The starting design was a 74-residue, three-helix minibinder set against a PBECR2 nuclease fold domain-containing protein from Helicobacter pylori. Every structure and every effect on binding described here was computed, and none was measured.

Target sequence: IYDFTHYLLMANREPSENNTALNRLIQAIKDMQKESAKVKEVSKKSAEESEKGIEERAFKVIGDKEAFFKELNAIKPMQLPREIDTDSFLNALNGVKNKENFIKHLKSKPDSKHRLAYLHLVEPTLKDPDITLIFKDQGKEVKKEHIKAFQGDPKTIYYFLVTQDNDNKLITGLRISENYLKSEIDKADIIHSFIPQDS

Starting design: SPLELTAEEMEAAYRFAQRVYERHPSPAVARGFELLIELRADFRRETDPRRRAGYSIGGALLYLAFAEIDRALN

Predicted starting complex, target first:
């Protein structure tokens, strides 16, 4: 532990950055060591417990972006929910603090009418995205981008929602093209997929 | 440093961790794999030898944790 801590401190330049990065590493290792102990205990009991673990997965961390581009076709578009107006939107999503500022931001855009037409897609995209892209700078989250596919006519609607502060702030939202989505996936530091793994 | 990884070793550690995660995609292993993705990206971008060494040491320590999970699975 002393030698490990010494190496990390000597290898990193920023004291505050080093402390945060070191703490994240130590905690990840501790959590994985606890998981190893759980796996050993489960192995003694039965395979039944391991099957339940598979069903409890929240998301898949994507390591291969090119393979993931091929998986986008496996997204099952959600049926469009009922349209809502601005007043209904402001009364929804009680955990979000800046809904008025979000609406003001959408109204300031040249395509404001188009963006405001999709307010009903915000909550499903925030609470149940198909893809979450995480952007980091020096180990700190800069933003998240949540993407959800909806049934459209004639084409799938990809709704794109940008958040900050671990989803406490809505920054912007709009419909995007598949090419725009692929460009954002390519730029992302971390990719979380909620696309079903049936195949 | 005995814990420093070469570029080839860092890539091998990444591929091994990915295989372990695919076999056992628990929240703890997912967070470990996520951190290794970040360290690998930082290692590839970094030109300062001391900062690169730090990232590779972090990768090596995560690799050992993944190896422990792998042994428990087998």
């Amino acid at each position: 532990i002393y030698d490990f801590t010494h190496y990390l401190l000597m290898a990193n330049r920023e004291p505050s950055e080093n402390n945060t990065a070191l703490n994240r590493l130590i905690q990840a290792i501790k959590d994985m060591q606890k998981e190893s102990a759980k796996v050993k205990e489960v192995s003694k009991k039965s395979a039944e417990e391991s099957e339940k673990g598979i069903e409890e997965r929240a998301f898949k961390v994507i390591g291969d972006k090119e393979a993931f581009f091929k998986e986008l076709n496996a997204i099952k578009p959600m049926q469009l929910p009922r349209e809502i107006d601005t007043d209904s939107f402001l009364n929804a999503l009680n955990g979000v603090k800046n809904k008025e500022n979000f609406i003001k931001h959408l109204k300031s855009k040249p395509d404001s009418k188009h963006r405001l037409a999709y307010l009903h897609l915000v909550e499903p995209t925030l609470k149940d995205p198909d893809i979450t892209l995480i952007f980091k700078d020096q180990g700190k989250e800069v933003k998240k981008e949540h993407i959800k596919a909806f049934q459209g006519d004639p084409k799938t609607i990809y709704y794109f929602l940008v958040t900050q502060d671990n989803d406490n702030k809505l920054i912007t939202g709009l419909r995007i093209s598949e090419n725009y989505l692929k460009s954002e996936i390519d730029k992302a530091d971390i990719i979380h997929s909620f696309i079903p793994q049936d195949s | 440093s005995p814990l420093e990884l070469t570029a080839e070793e860092m890539e091998a550690a990444y591929r091994f961790a990915q295989r372990v995660y695919e076999r056992h995609p628990s929240p703890a292993v997912a967070r470990g794999f996520e951190l290794l993705i970040e360290l690998r990206a930082d290692f590839r971008r970094e030109t300062d030898p001391r900062r690169r060494a730090g990232y590779s040491i972090g990768g090596a320590l995560l690799y050992l944790a993944f190896a422990e999970i792998d042994r428990a699975l087998n």

The binder's third helix lay along the target helix carrying Leu25, Met32, Ser36 and Val39. Its second helix reached the target's Arg24, Asp31 and the strand residues Lys136, Ile190 and His192, while its first met the target loop from Lys60 to Gly63.

## Y14F + R50E

Predicted binding with Y14F + R50E improved greatly, and both swaps were kept. In the first helix, Tyr14 had hydrogen-bonded to the backbone of the target's Gly63, and Phe14 simply rested against that glycine. In the third, Arg50 had sat beside the target's Arg13, whereas Glu50 made no lasting contact. Relief of that repulsion plausibly helped, though the swaps were not tested separately.

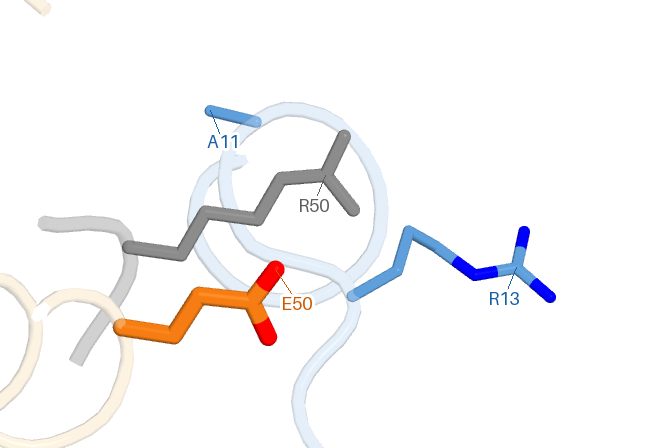
R50E near the target's Ala11 and Arg13, with the old side chain gray, the new one orange and target residues blue. The close-ups each come from a single predicted structure, whose polar contacts are dashed; the text counts only contacts that most of the models share.

## L3K + L73Y

The L3K + L73Y mutant was predicted to bind less strongly than the best design so far. Binder position 3 stayed clear of the target. At the end of the third helix, Tyr73 kept the leucine's contact with the target's Val39 and added a hydrogen bond to Glu35. The binder's His24 lost its hold on both residues, so the larger ring may have displaced it.

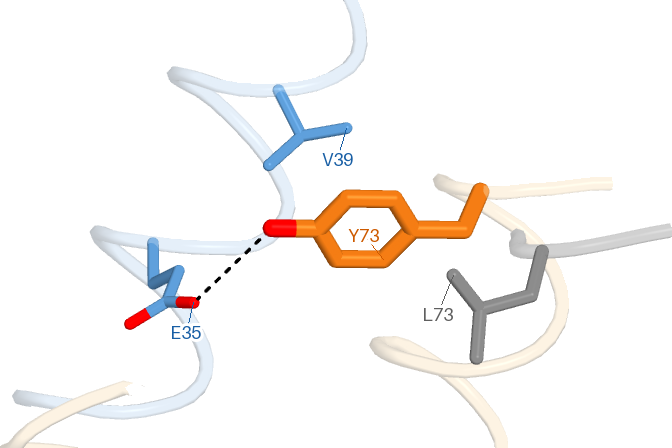
L73Y with the target's Glu35 and Val39.

## A30R + R31N

Adding A30R + R31N was expected to tighten binding, and the pair was carried forward. Both second-helix positions had only grazed the target. Arg30 now lay against the target's Ile190 and formed a salt bridge with Glu141, albeit near the positive Lys144. Asn31 hydrogen-bonded to the target's Lys136 and nestled against Gly139. The pose also shifted, with the binder's Gln18 replacing Tyr21 on the backbone of the target's Val61, so the gain may have had several sources.

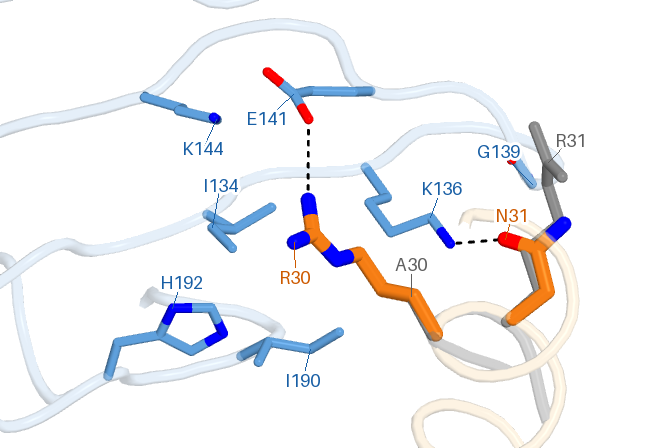
A30R + R31N near the target's Lys136, Gly139, Glu141 and Ile190, with the old binder laid onto the new pose.

## L35I + E68A

L35I + E68A seemed to diminish predicted affinity sharply. Ile35, in the second helix, touched the target's Arg24 and Leu25 as leucine had. In the third, Ala68 only brushed the target's Ser36, losing the backbone hydrogen bond Glu68 had made. The binder's Asn31 and Arg40 also lost their bonds to the target's Lys136 and Gly63, suggesting a wider loosening.

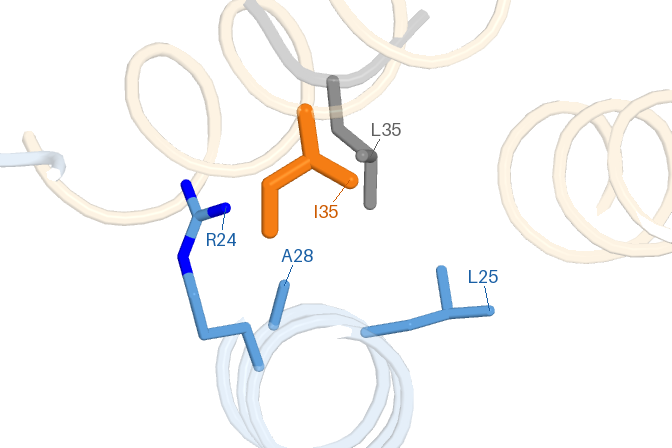
L35I beside the target's Arg24, Leu25 and Ala28.

## A41S + E68A

In modelled binding, A41S + E68A was a large step backward. Binder position 41 made no lasting target contact before or after, and this time Ala68 kept the backbone bond to the target's Ser36. The binder's Asn31 again let go of the target's Lys136. The shared E68A was a suspect, but the local contacts did not explain the drop.

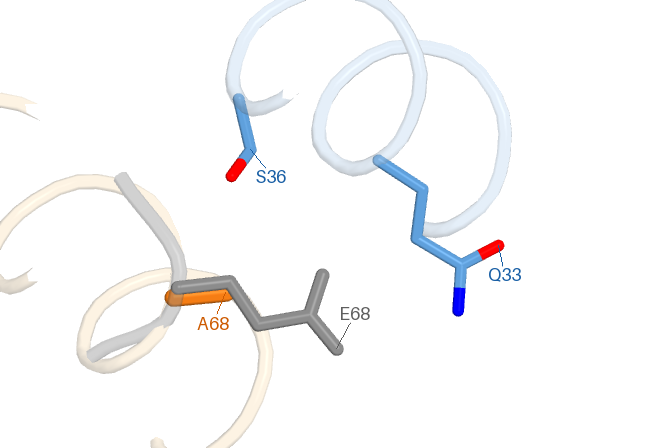
E68A near the target's Gln33 and Ser36.

## P25R + N31E

Computed binding with P25R + N31E worsened greatly. Arg25, in the loop after the first helix, kept the proline's contact with the target's Phe59 and added a salt bridge to Glu56. Glu31 abandoned the target's Lys136 and Gly139, although its charge might have suited the lysine. The binder's Gln18 and Tyr21 lost contacts too, and the added charge pairing evidently did not compensate.

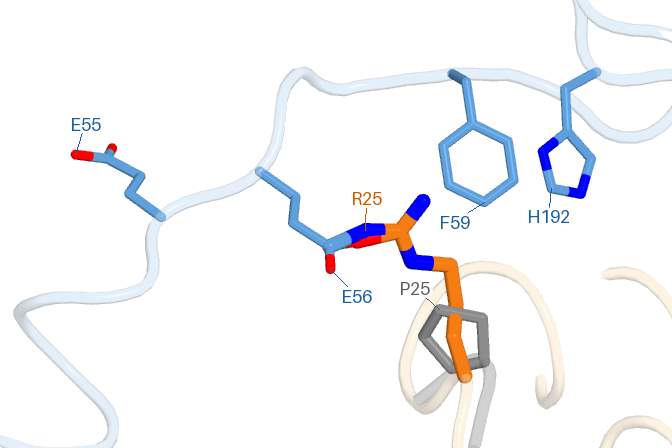
P25R near the target's Glu55, Glu56 and Phe59.

## R40Q + E68R

The R40Q + E68R mutant was predicted to bind far less strongly. Arg40, in the second helix, had hydrogen-bonded to the backbone of the target's Gly63, a bond the shorter glutamine did not make. Arg68 touched the target's Ser36 without the backbone bond. The binder's Phe14 also left Gly63 and Asn31 lost its bond to Lys136, so the damage apparently spread beyond the swapped sites.

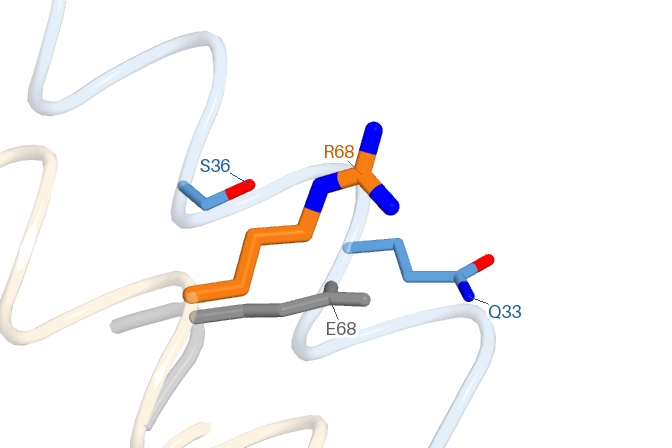
E68R beside the target's Gln33 and Ser36.

## R30P + E50I

Adding R30P + E50I was expected to weaken binding greatly. Pro30 gave up the salt bridge to the target's Glu141 and only skimmed Lys136 and Ile190, while Ile50 gained a contact with the target's Met10. The binder's Glu34 also lost its salt bridge to Lys136. Proline cannot donate a backbone hydrogen bond and may have disturbed the second helix.

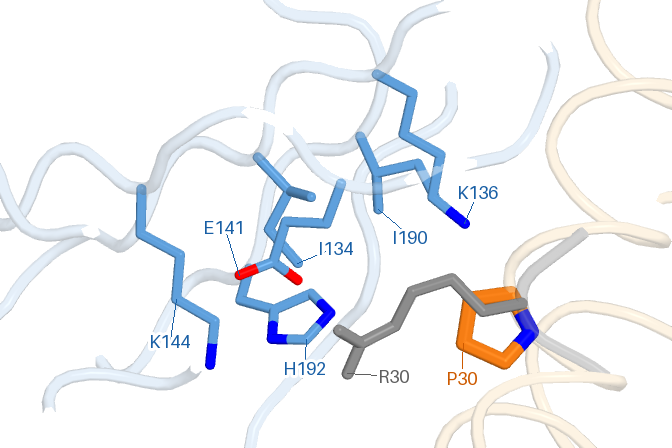
R30P near the target's Lys136, Glu141 and Ile190.

## R30S + E38Y

R30S + E38Y seemed to enhance predicted affinity, and this mutant became the best design so far. Ser30 traded the Glu141 salt bridge for a hydrogen bond to the target's Lys136, leaving no positive charge to face Lys144. Further along the second helix, Tyr38 replaced a salt bridge to the target's Arg24 with a hydrogen bond to Asp189. The binder's Ala72 also gained a backbone bond to the target's Ser43. Neutral polar groups apparently suited this mixed-charge surface, though neither swap was isolated.

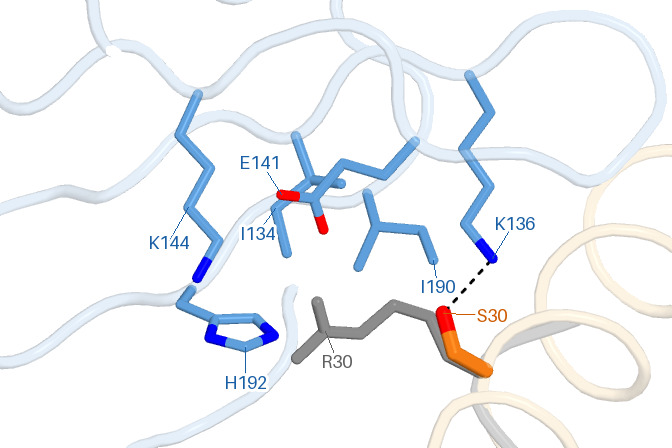
R30S near the target's Lys136, Glu141, Lys144 and Ile190.

## I37R + A65F

In modelled binding, I37R + A65F was a large step backward, and the mutant could not be placed reliably on the target. Ile37, in the second helix, had lightly touched the target's Asp189 and Ile190, and Ala65, in the third, had sat against Met32. Either larger side chain might have crowded the interface, but that remained a guess.

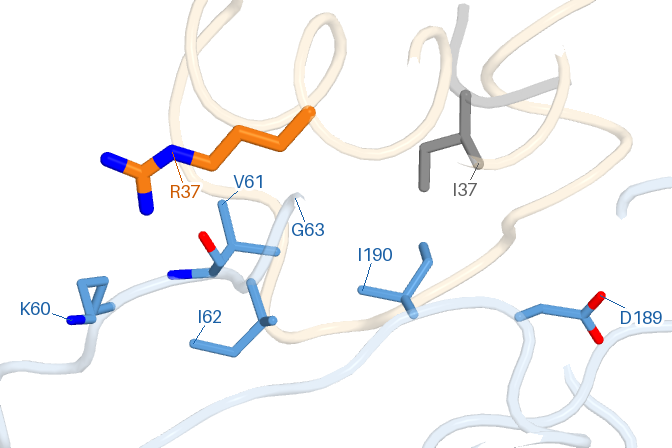
I37R laid onto the earlier design's pose, near the target's Val61, Asp189 and Ile190.

## F14A + E34S

Predicted binding with F14A + E34S worsened greatly. Ala14 no longer reached the target's Gly63. In the second helix, Glu34 had formed a salt bridge with the target's Arg24 and leaned on Lys136, despite the nearby Asp189, whereas Ser34 made only glancing contacts. The binder's Asn31 came away from the target's Lys136 and Gly139. Both shortened side chains probably removed useful support.

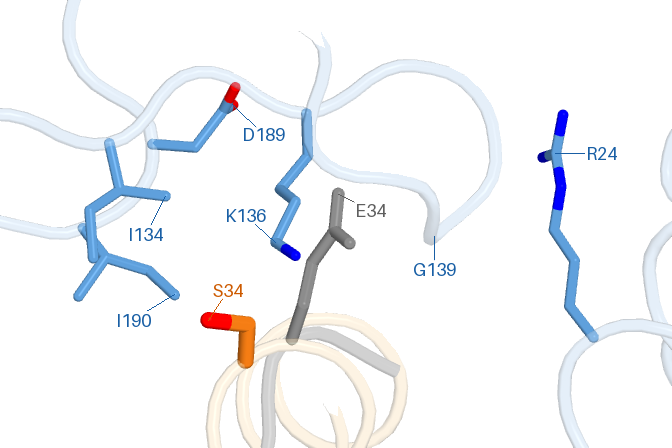
E34S among the target's Arg24, Lys136, Asp189 and Ile190.

## E68M + L73R

The E68M + L73R mutant was predicted to bind far less strongly, and its placement was too uncertain to read contacts from. Glu68 had bonded through its backbone to the target's Ser36, and Leu73 had covered Val39. Putting a charge against that valine may have been costly, but the methionine could not be ruled out.

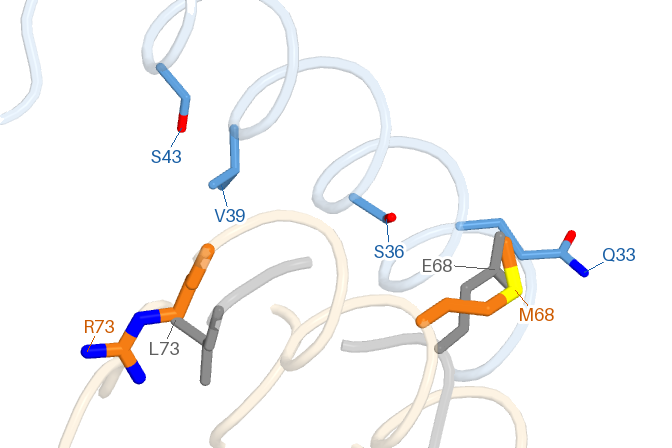
E68M + L73R with the target's Gln33, Ser36, Val39 and Ser43.

## I57T + E68D

Adding I57T + E68D was expected to make little difference to binding, and the swaps were not kept. Thr57, in the third helix, lost the isoleucine's contacts with the target's Asp3 and Tyr7, while Asp68 preserved the backbone bond to the target's Ser36. The contacts at position 57 therefore looked dispensable.

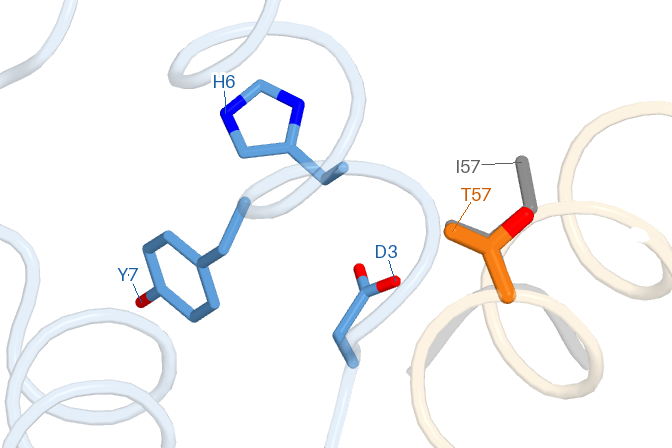
I57T near the target's Asp3, His6 and Tyr7.

## Q18E + G54L

Q18E + G54L seemed to diminish predicted affinity sharply. In the first helix, Glu18 lost the hydrogen bond to the backbone of the target's Val61, perhaps because a carboxylate lacks glutamine's donor group. In the third, Leu54 pressed against the target's Tyr7 and Ala11, where glycine had hardly made contact. The pose shifted, and the binder's Phe14 and Tyr21 lost contacts along the target loop.

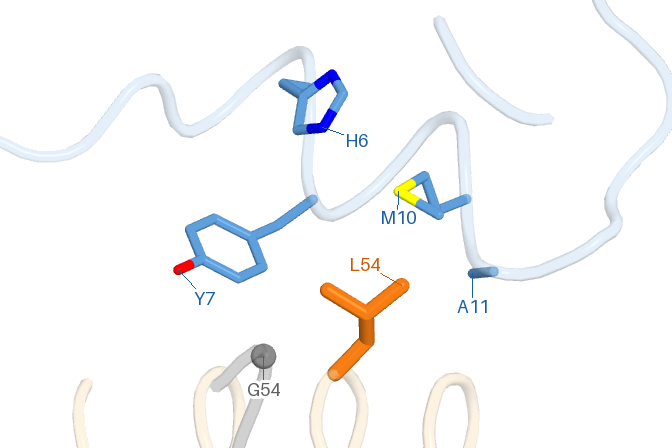
G54L beside the target's Tyr7, Met10 and Ala11.

## A28I + L35E

In modelled binding, A28I + L35E was a large step backward. In the second helix, Ile28 added the target's Met32 to the alanine's contacts with Asp31 and Glu35. The binder's new Glu35 formed a salt bridge with the target's Arg24, which leucine had merely touched. Yet the pose moved and the binder's Gln18 left the target's Val61, suggesting that the added bulk or charge unseated the binder.

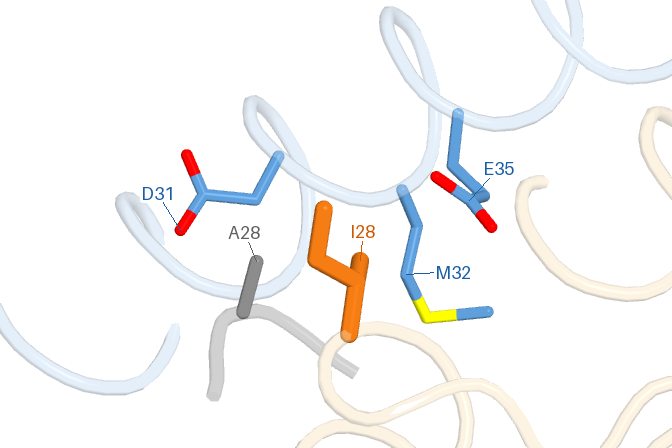
A28I against the target's Asp31, Met32 and Glu35.

## L62F + E68R

Computed binding with L62F + E68R held about level, and the swaps were not adopted. Leu62, in the third helix, had touched the target's Leu25, and Phe62 spread onto Ala28, Ile29 and Met32 as well. Arg68 again touched the target's Ser36 without the backbone bond, and the binder's Asn31 lost its bonds to Lys136 and Gly139. The extra hydrophobic contact may have offset those losses.

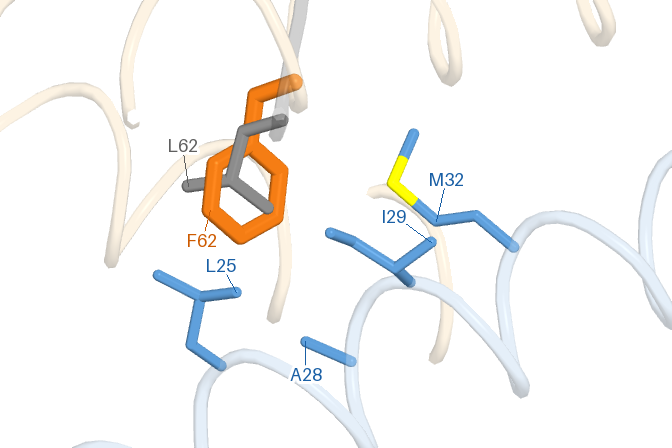
L62F among the target's Leu25, Ala28, Ile29 and Met32.

## The overall best design

The best design was the R30S + E38Y mutant, differing from the start by Y14F + A30S + R31N + E38Y + R50E. Its interface was modelled with confidence, and it was predicted to bind far better than the starting design.

Final design: SPLELTAEEMEAAFRFAQRVYERHPSPAVSNGFELLIYLRADFRRETDPERRAGYSIGGALLYLAFAEIDRALN

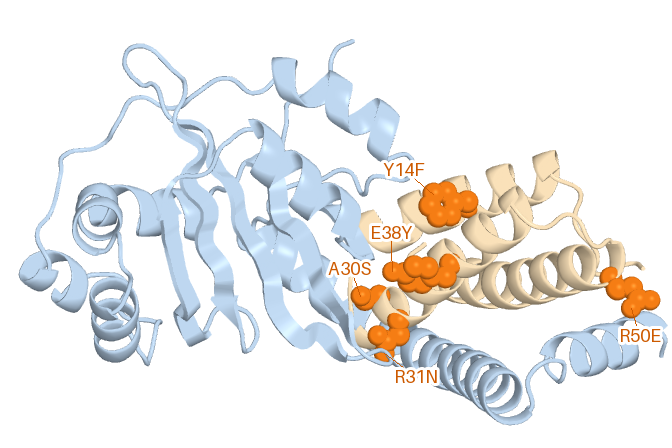
The final complex, with the target pale blue, the binder pale orange and side chains that differ from the start as orange spheres.

## What this target wants

The predictions favored a hydrophobic third-helix face, with the binder's Leu62, Ala65, Phe66, Ile69, Ala72 and Leu73 covering the target from Leu25 through Met32 to Val39. At the target's Phe59 to Gly63 loop, they favored aromatic rings at binder positions 14 and 21, and hydrogen-bond donors such as Gln18 and Arg40 for the backbone. Around the target's Lys136 and Asp189, they favored the binder's neutral, polar Ser30, Asn31 and Tyr38, with its Glu34 paired to the target's Arg24. Binder position 68 fared best with an acid, although arginine was tolerated alongside Phe62.

Since the swaps came in pairs, the cautions are tentative. The predictions argued against arginine at binder position 50, proline at 30, glutamate at 18, 31 or 35, and larger side chains at 28, 37, 54, 65 or 73. A new salt bridge or extra contact was seldom enough when established contacts were lost elsewhere.